# A helical minibinder against an Okeania DUF4351 protein

The target is a DUF4351 domain-containing protein, or possibly one domain of it, from an unclassified Okeania.

Target sequence: MSPEELEIVENRGIAMQDERGRIAYAEEQGEARGEAKGRLNQAIALVKLLIIQRFGEVSEDISSQIEGLPLADVEDLVKAFLSFNSLQDLESWLQERLI

Starting design, 89 residues: NKSSSAGGGLSPAERRELLRIMIELLAAIIRAVVDQDNRPVRRLVREIMRRGDAEIRRRIRRVRRLAVVDGDPRAATRLLLTVMLELAQ

Backbone model:
């Protein structure tokens, strides 16, 4: 194999390895985002369960607002939850977070 | 044959301290779903076990089993909230 042929084979091998690495990384990032989103949705479902258990039902409007919360606000909601005396308290709490 | 609620033999200060730890446990159960890590749940359960009466210990062991062993955070959060509401009375 000539030096030129060897360099071409090595460059193709490097390029194929880099492309495989990019594809695998992209697939891992996509799967990780989907799995993380799924776990956040499960956490939000737990919060809605707490609301239903204490207050009976959760309106679609409240449900949508909770679904928009980042995890840190979900945790803060849980920590404040026992102090709520009504759904109105929850609604007021959520309004403070939306803006 | 005597019915007892959670925390009936505890002082008001002891009930408040346990309630504080249970609030953290409830948040930790929900967080563990996201992080896939039950170590904070186990730690907070141990804190409650050291402070609770027999009834609280029994129910918190079941919360731990539901959350950590059974992988059923929905049942765990329902049970824990029930205990917390009883304790807050």
């Amino acid at each position: 194999m000539s030096p030129e042929e060897l360099e071409i084979v090595e460059n193709r091998g490097i390029a194929m390895q880099d492309e495989r690495g990019r594809i695998a990384y992209a697939e891992e990032q996509g799967e990780a985002r989907g799995e993380a989103k799924g776990r956040l949705n499960q956490a939000i479902a737990l919060v809605k369960l707490l609301i239903i258990q204490r207050f009976g039902e959760v309106s679609e409007d409240i449900s949508s607002q909770i679904e928009g919360l980042p995890l840190a606000d979900v945790e803060d909601l849980v920590k404040a939850f026992l102090s709520f005396n009504s759904l109105q308290d929850l609604e007021s709490w959520l309004q403070e977070r939306l803006i | 044959n005597k019915s007892s609620s959670a925390g009936g033999g505890l002082s008001p200060a002891e009930r408040r301290e346990l309630l504080r730890i249970m609030i953290e446990l409830l948040a930790a159960i929900i967080r563990a779903v996201v992080d896939q890590d039950n170590r904070p749940v186990r730690r907070l359960v141990r804190e409650i076990m050291r402070r609770g009466d027999a009834e609280i210990r029994r129910r918190i062991r079941r919360v731990r089993r539901l959350a950590v062993v059974d992988g059923d955070p929905r049942a765990a959060t329902r049970l824990l909230l029930t205990v917390m509401l009883e304790l807050a009375q």

The binder docks through helices 1 and 4 onto a mostly helical surface. On helix 1, L26 and I30 lie against a hydrophobic patch formed by target A43, L46, L50 and V78, while E24 and R31 form salt bridges with target K79 and E75. On helix 4, R78 and T82 hydrogen-bond to target Q53, and L81 rests beside it.

Every structure here is computed, and every binding outcome is inferred from those models without any measurement. Each variant is compared with the parent sequence, the best design up to that point. Substitutions always refer to the binder.

## Helix 4 around target Q53

The first variant combines T77E and R78Q. Binder T77 only grazes target L46, L49 and L50, while R78 lies against target L49 and Q53 and makes a backbone hydrogen bond with the latter. Predicted binding is sharply reduced, and the model finds no reliable docking. A carboxylate among leucines is a plausible cause, though losing the arginine may also matter.

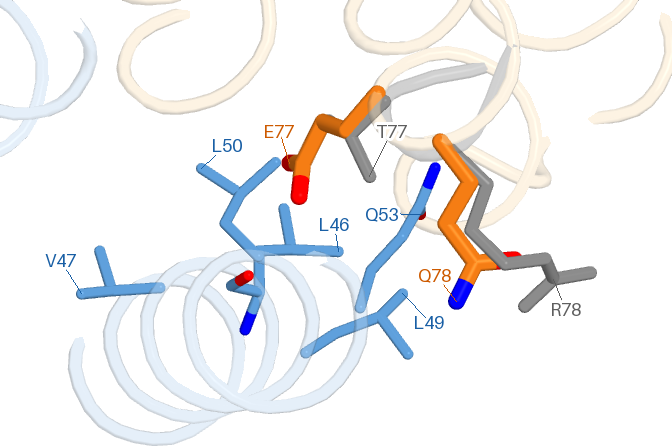
T77E and R78Q laid onto the parent's pose near target L46, L49, L50 and Q53, with old side chains gray, new ones orange and target residues blue. Here and below, any dashes link polar atoms that lie close in one sampled model; only those that persist from model to model count as bonds in the text.

Next come R31A and L81F. Binder R31 touches target L71 and pairs with E75, and L81 meets target L50, Q53 and F81. Predicted binding is essentially unchanged, so the parent stays. The alanine still touches target E75 without the salt bridge, the phenylalanine adds target R54 and L82, and binder R78 loses its packing against target Q53. Gains and losses may cancel, or both substitutions may be nearly neutral.

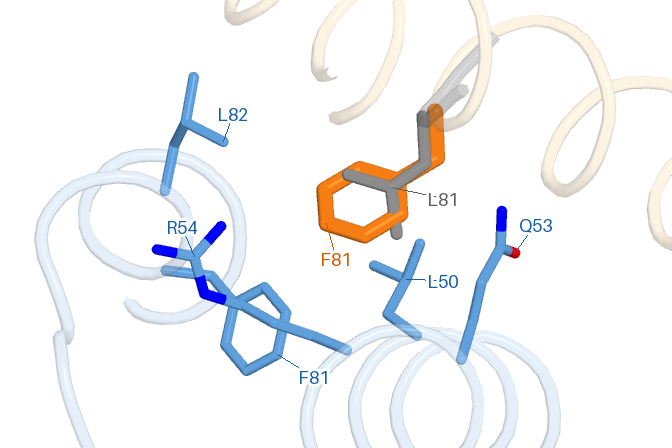
L81F with target L50, Q53, R54, F81 and L82.

## Helix 1, from target R39 to L82

I23T and V33P alter a residue lying against target K79 and L82 and another touching target Q42. The pair is predicted to diminish binding greatly. The threonine keeps only target K79, the proline makes a backbone hydrogen bond with target R39, and binder Q36 loses its own bond to that arginine. Proline lacks the amide hydrogen a helix needs, so it may distort this end of helix 1.

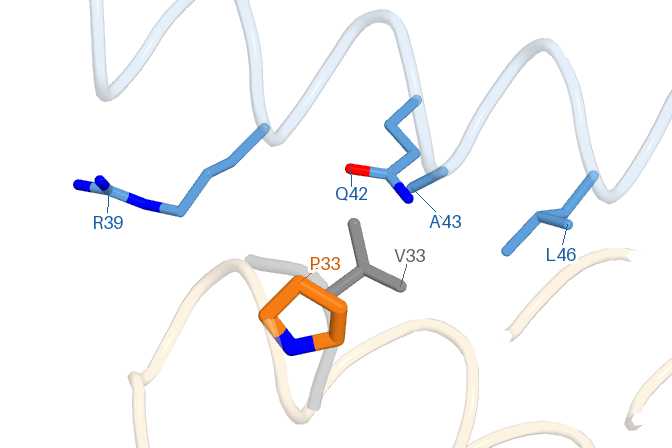
V33P with target R39, Q42, A43 and L46.

I23N changes the same isoleucine, this time with I30Y, whose original side chain sits among target A43, L46 and V78. Predicted binding is strongly reduced, and no dependable complex emerges. Tyrosine is probably too bulky for this enclosed site, although the asparagine could contribute.

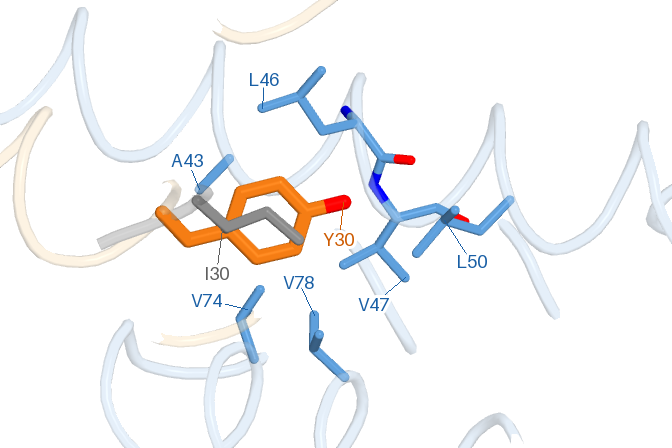
I30Y with target A43, L46, V47, L50, V74 and V78.

Another variant pairs I23E with L85Y on helix 4. Both original residues touch target L82, and I23 also meets target K79. Here predicted binding is reduced. The glutamate touches target L82 but forms no salt bridge with K79, the tyrosine finds no stable partner, and binder L19 and R78 lose contacts too. Thinner hydrophobic cover around target L82 may be responsible.

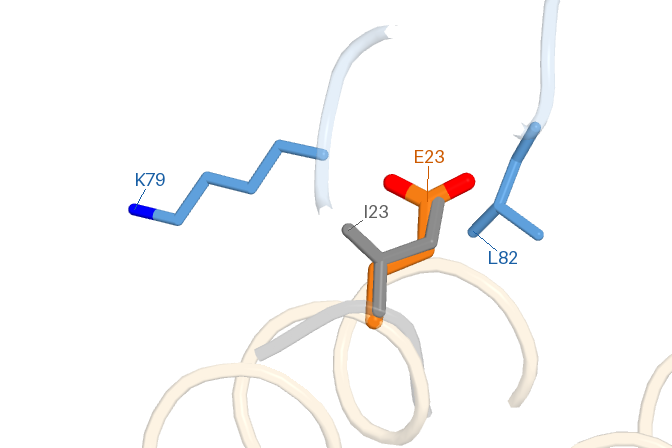
I23E with target K79 and L82.

## The hydrophobic patch and its margins

V68I changes a helix 3 residue with no lasting target contact, and T77A changes the threonine that skims target L46, L49 and L50. Predicted binding is improved, and both substitutions enter the parent sequence. Binder I68 stays off the interface, while A77 settles against target L46 and L50. Binder I30 gains target V47 and V33 gains target A43, though P73 loosens from target L46. A small, helix-friendly residue without a hydroxyl may let the surfaces close up, but an internal effect of V68I cannot be excluded.

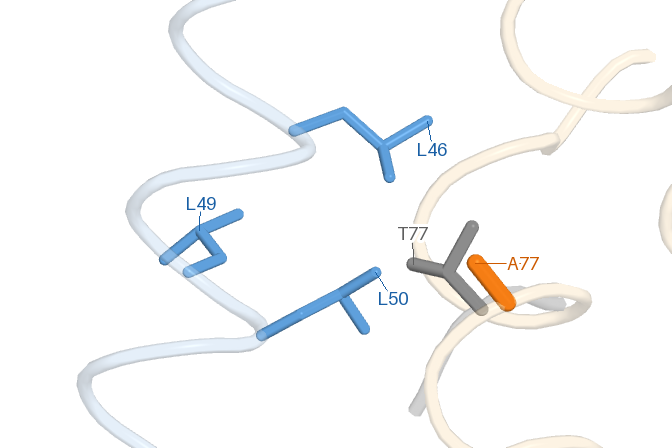
T77A with target L46, L49 and L50.

V34M and L81M introduce methionine on both helices. Binder V34 touches target L71 and makes a backbone hydrogen bond with R39, and L81 sits against target L50, Q53 and F81. Predicted binding is heavily reduced, leaving no trustworthy pose. The longer, flexible side chains may fit poorly, but their effects cannot be separated.

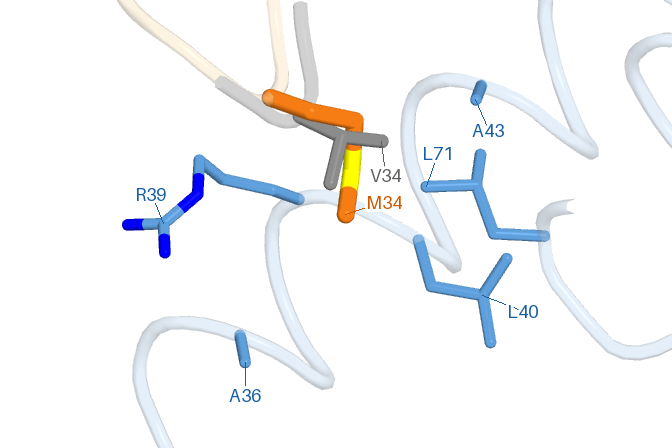
V34M with target R39, L40, A43 and L71.

I23T returns, now with A27V. Both original residues touch target K79, and I23 also reaches target L82. This combination is predicted to boost binding and becomes the parent. The valine meets target E75, V78 and K79, while the threonine keeps only K79 and binder E24 loses its salt bridge. Valine probably fills space that alanine leaves open. The result also points toward proline as the main problem in the earlier I23T variant.

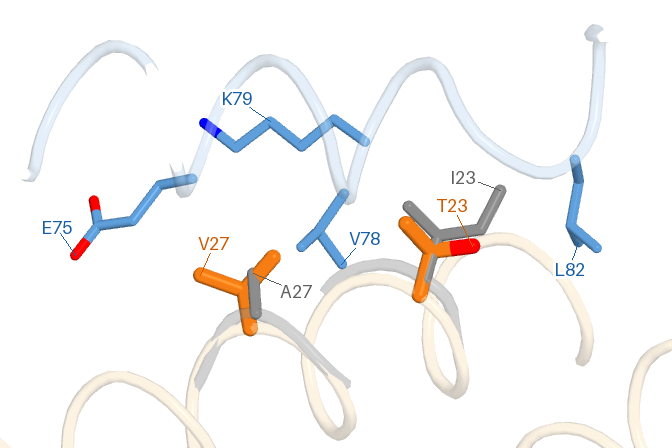
A27V and I23T with target E75, V78, K79 and L82.

T23D and P73M replace the threonine against target K79 and a proline that just brushes target L46. Predicted binding is reduced. The aspartate only grazes target V78 and K79, and the methionine adds no contact. As with glutamate, an acid at position 23 fails to pair with the lysine, and aspartate may also destabilize the helix.

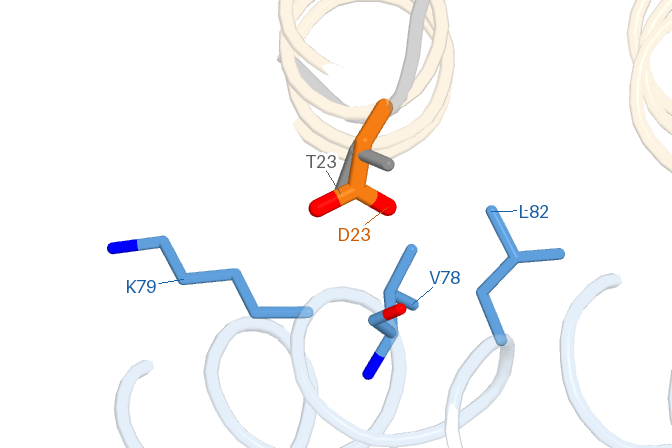
T23D with target V78, K79 and L82.

The next variant carries I30W and R78T. Binder I30 rests on target L46 and V78, and R78 both touches and hydrogen-bonds to target Q53. Predicted binding is greatly reduced, with no convincing docked structure. Like tyrosine, tryptophan probably overfills position 30, while threonine gives up the arginine's reach.

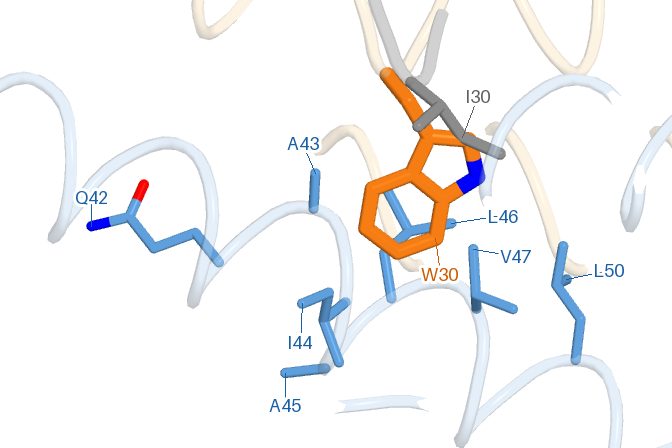
I30W laid onto the parent's pose, with target A43, L46, V47 and L50.

I30K changes that isoleucine again, alongside Q36V, which removes a loop glutamine that lies against target R39 and hydrogen-bonds to it. Together they are predicted to diminish binding severely, and the binder cannot be placed with confidence. Burying lysine's charge in the hydrophobic patch is the likeliest cost.

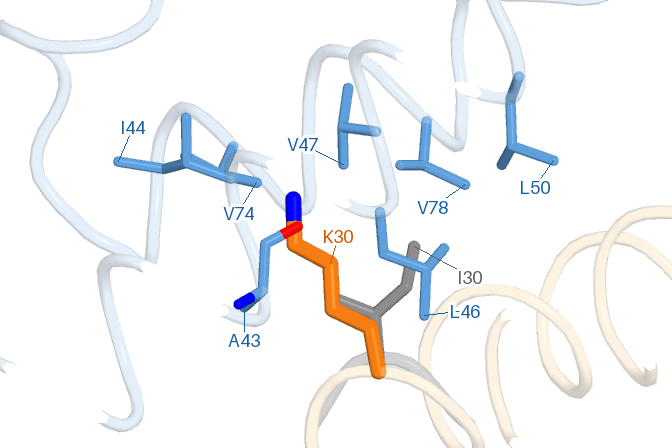
I30K laid onto the parent's pose, with target A43, L46, V47, L50 and V78.

L26I and R74F alter a leucine touching target L50 and V78 and an arginine lying along target L46 and L49. Predicted binding is markedly reduced. The isoleucine loses target L50, while the phenylalanine keeps both leucines and adds target Q42 and A45. Isoleucine branches closer to the backbone, which may leave a central gap that extra contact at the rim cannot offset.

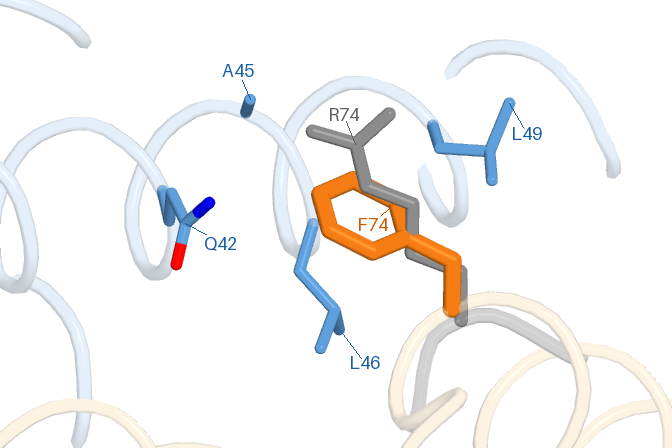
R74F with target Q42, A45, L46 and L49.

## The helix ends and the core between them

D35T and A88R change residues near the ends of helices 1 and 4, neither in steady contact with the target. Predicted binding is improved, and both are carried forward. Binder T35 remains free, and Q36 loses its hydrogen bond to target R39. The new arginine lies against target L82 and hydrogen-bonds to its backbone, despite the like charge of target R54 nearby. This extension of the interface probably helps, though D35T is not tested separately.

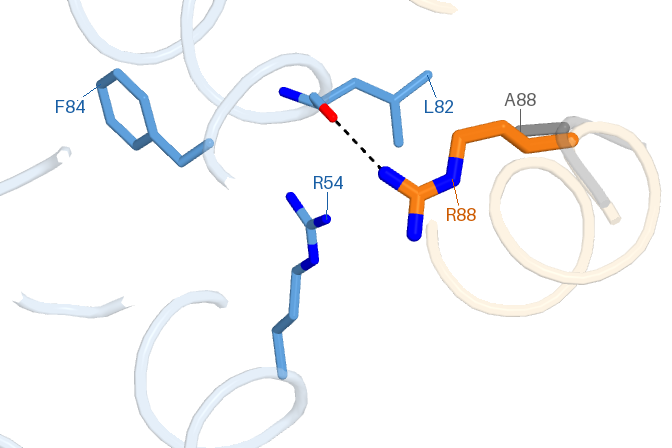
A88R with target R54, L82 and F84.

V33Y enlarges a residue touching target Q42 and A43, while L81V shortens the one against target L50, Q53 and F81. Predicted binding is much reduced. The tyrosine adds target L46, but the valine no longer reaches target Q53, and binder R31 loses its packing against target E75. Added bulk at one end and missing bulk at the other may shift the binder's seating.

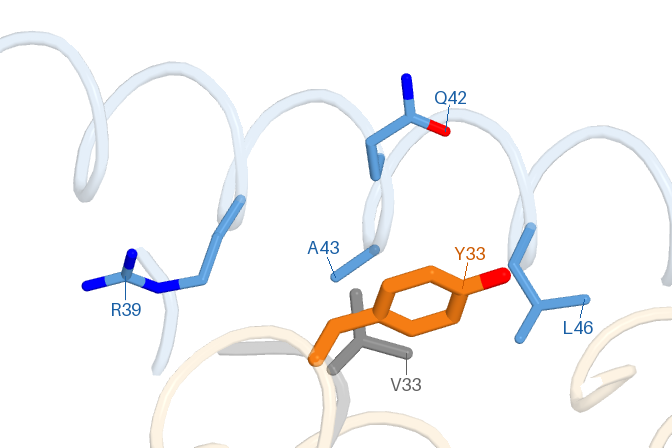
V33Y with target R39, Q42, A43 and L46.

L26R and A77F replace two residues that share target L50, with L26 also touching target V78 and A77 target L46. The variant is predicted to diminish binding substantially. The arginine trades its hydrophobic contacts for a hydrogen bond to target Q53. The phenylalanine gains no new partner, and binder L81 loses target L50. Charge and bulk together probably pry the core apart.

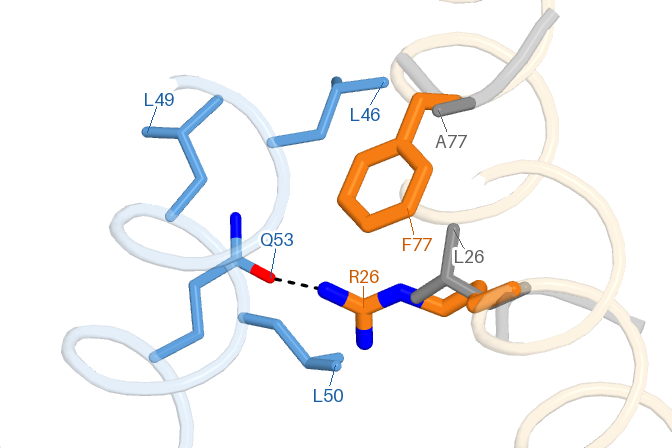
A77F and L26R with target L46, L49, L50 and Q53, the parent binder laid onto the new pose.

L26I, at the leucine on target L50 and V78, is now paired with R88S, at the arginine holding target L82. Predicted binding is reduced. The isoleucine again loses target L50, and the serine makes no lasting contact. Either loss could explain the decline.

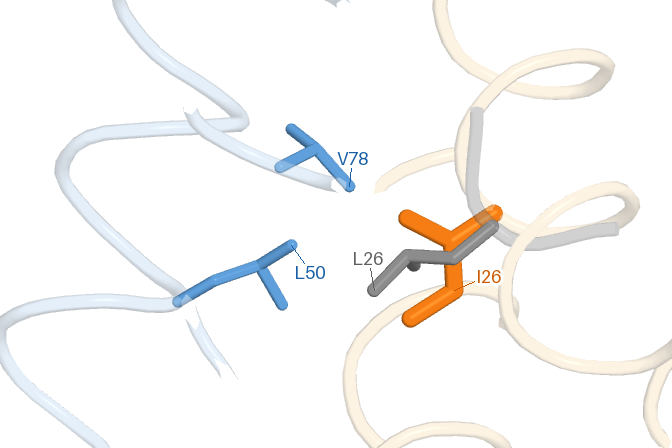
L26I with target L50 and V78.

V27E and L81R put charges where valine meets target E75 and V78 and leucine meets target L50, Q53 and F81. Predicted binding is drastically reduced, and no credible pose remains. The glutamate would face the like-charged target E75, and the arginine would enter a largely nonpolar site, so both are suspect.

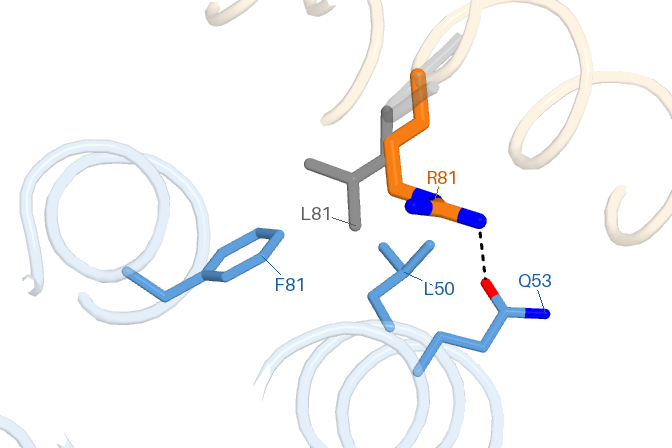
L81R with target L50, Q53 and F81.

## The resulting design

The best design overall carries I23T, A27V, D35T, V68I, T77A and A88R. Its interface is modelled with confidence, and its predicted binding is greatly improved over the start.

Final sequence: NKSSSAGGGLSPAERRELLRIMTELLVAIIRAVVTQDNRPVRRLVREIMRRGDAEIRRRIRRVRRLAIVDGDPRAAARLLLTVMLELRQ

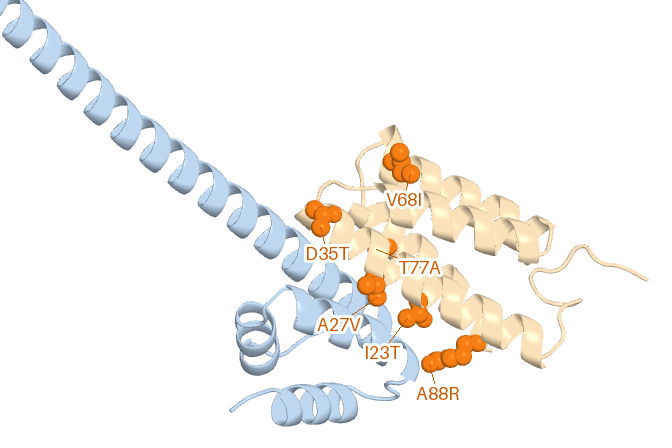
The final complex, with the target pale blue, the binder pale orange and side chains that differ from the start as orange spheres.

## What the target wants from a binder

The predictions favor a snug, nonpolar core over target L46, V47, L50 and V78: leucine at binder position 26, valine at 27, isoleucine at 30 and alanine at 77. Position 81 suits leucine and appears to tolerate phenylalanine. Because substitutions come in pairs, these individual preferences are inferences.

Around that core, the favored design keeps V33 and V34 near target Q42 and R39, R74 along target L46 and L49, and R78 and T82 hydrogen-bonded to target Q53. Arginine at 88 extends the interface to target L82, and threonine is acceptable at 23. The salt bridges from binder E24 and R31 look less important than core packing.

The models argue against charges at positions 26, 27, 30, 77 and 81, aromatic rings at 30 and 77, acids at 23, and proline or tyrosine at 33. Extra contacts at the rim do not appear to compensate for a poorer fit in the center.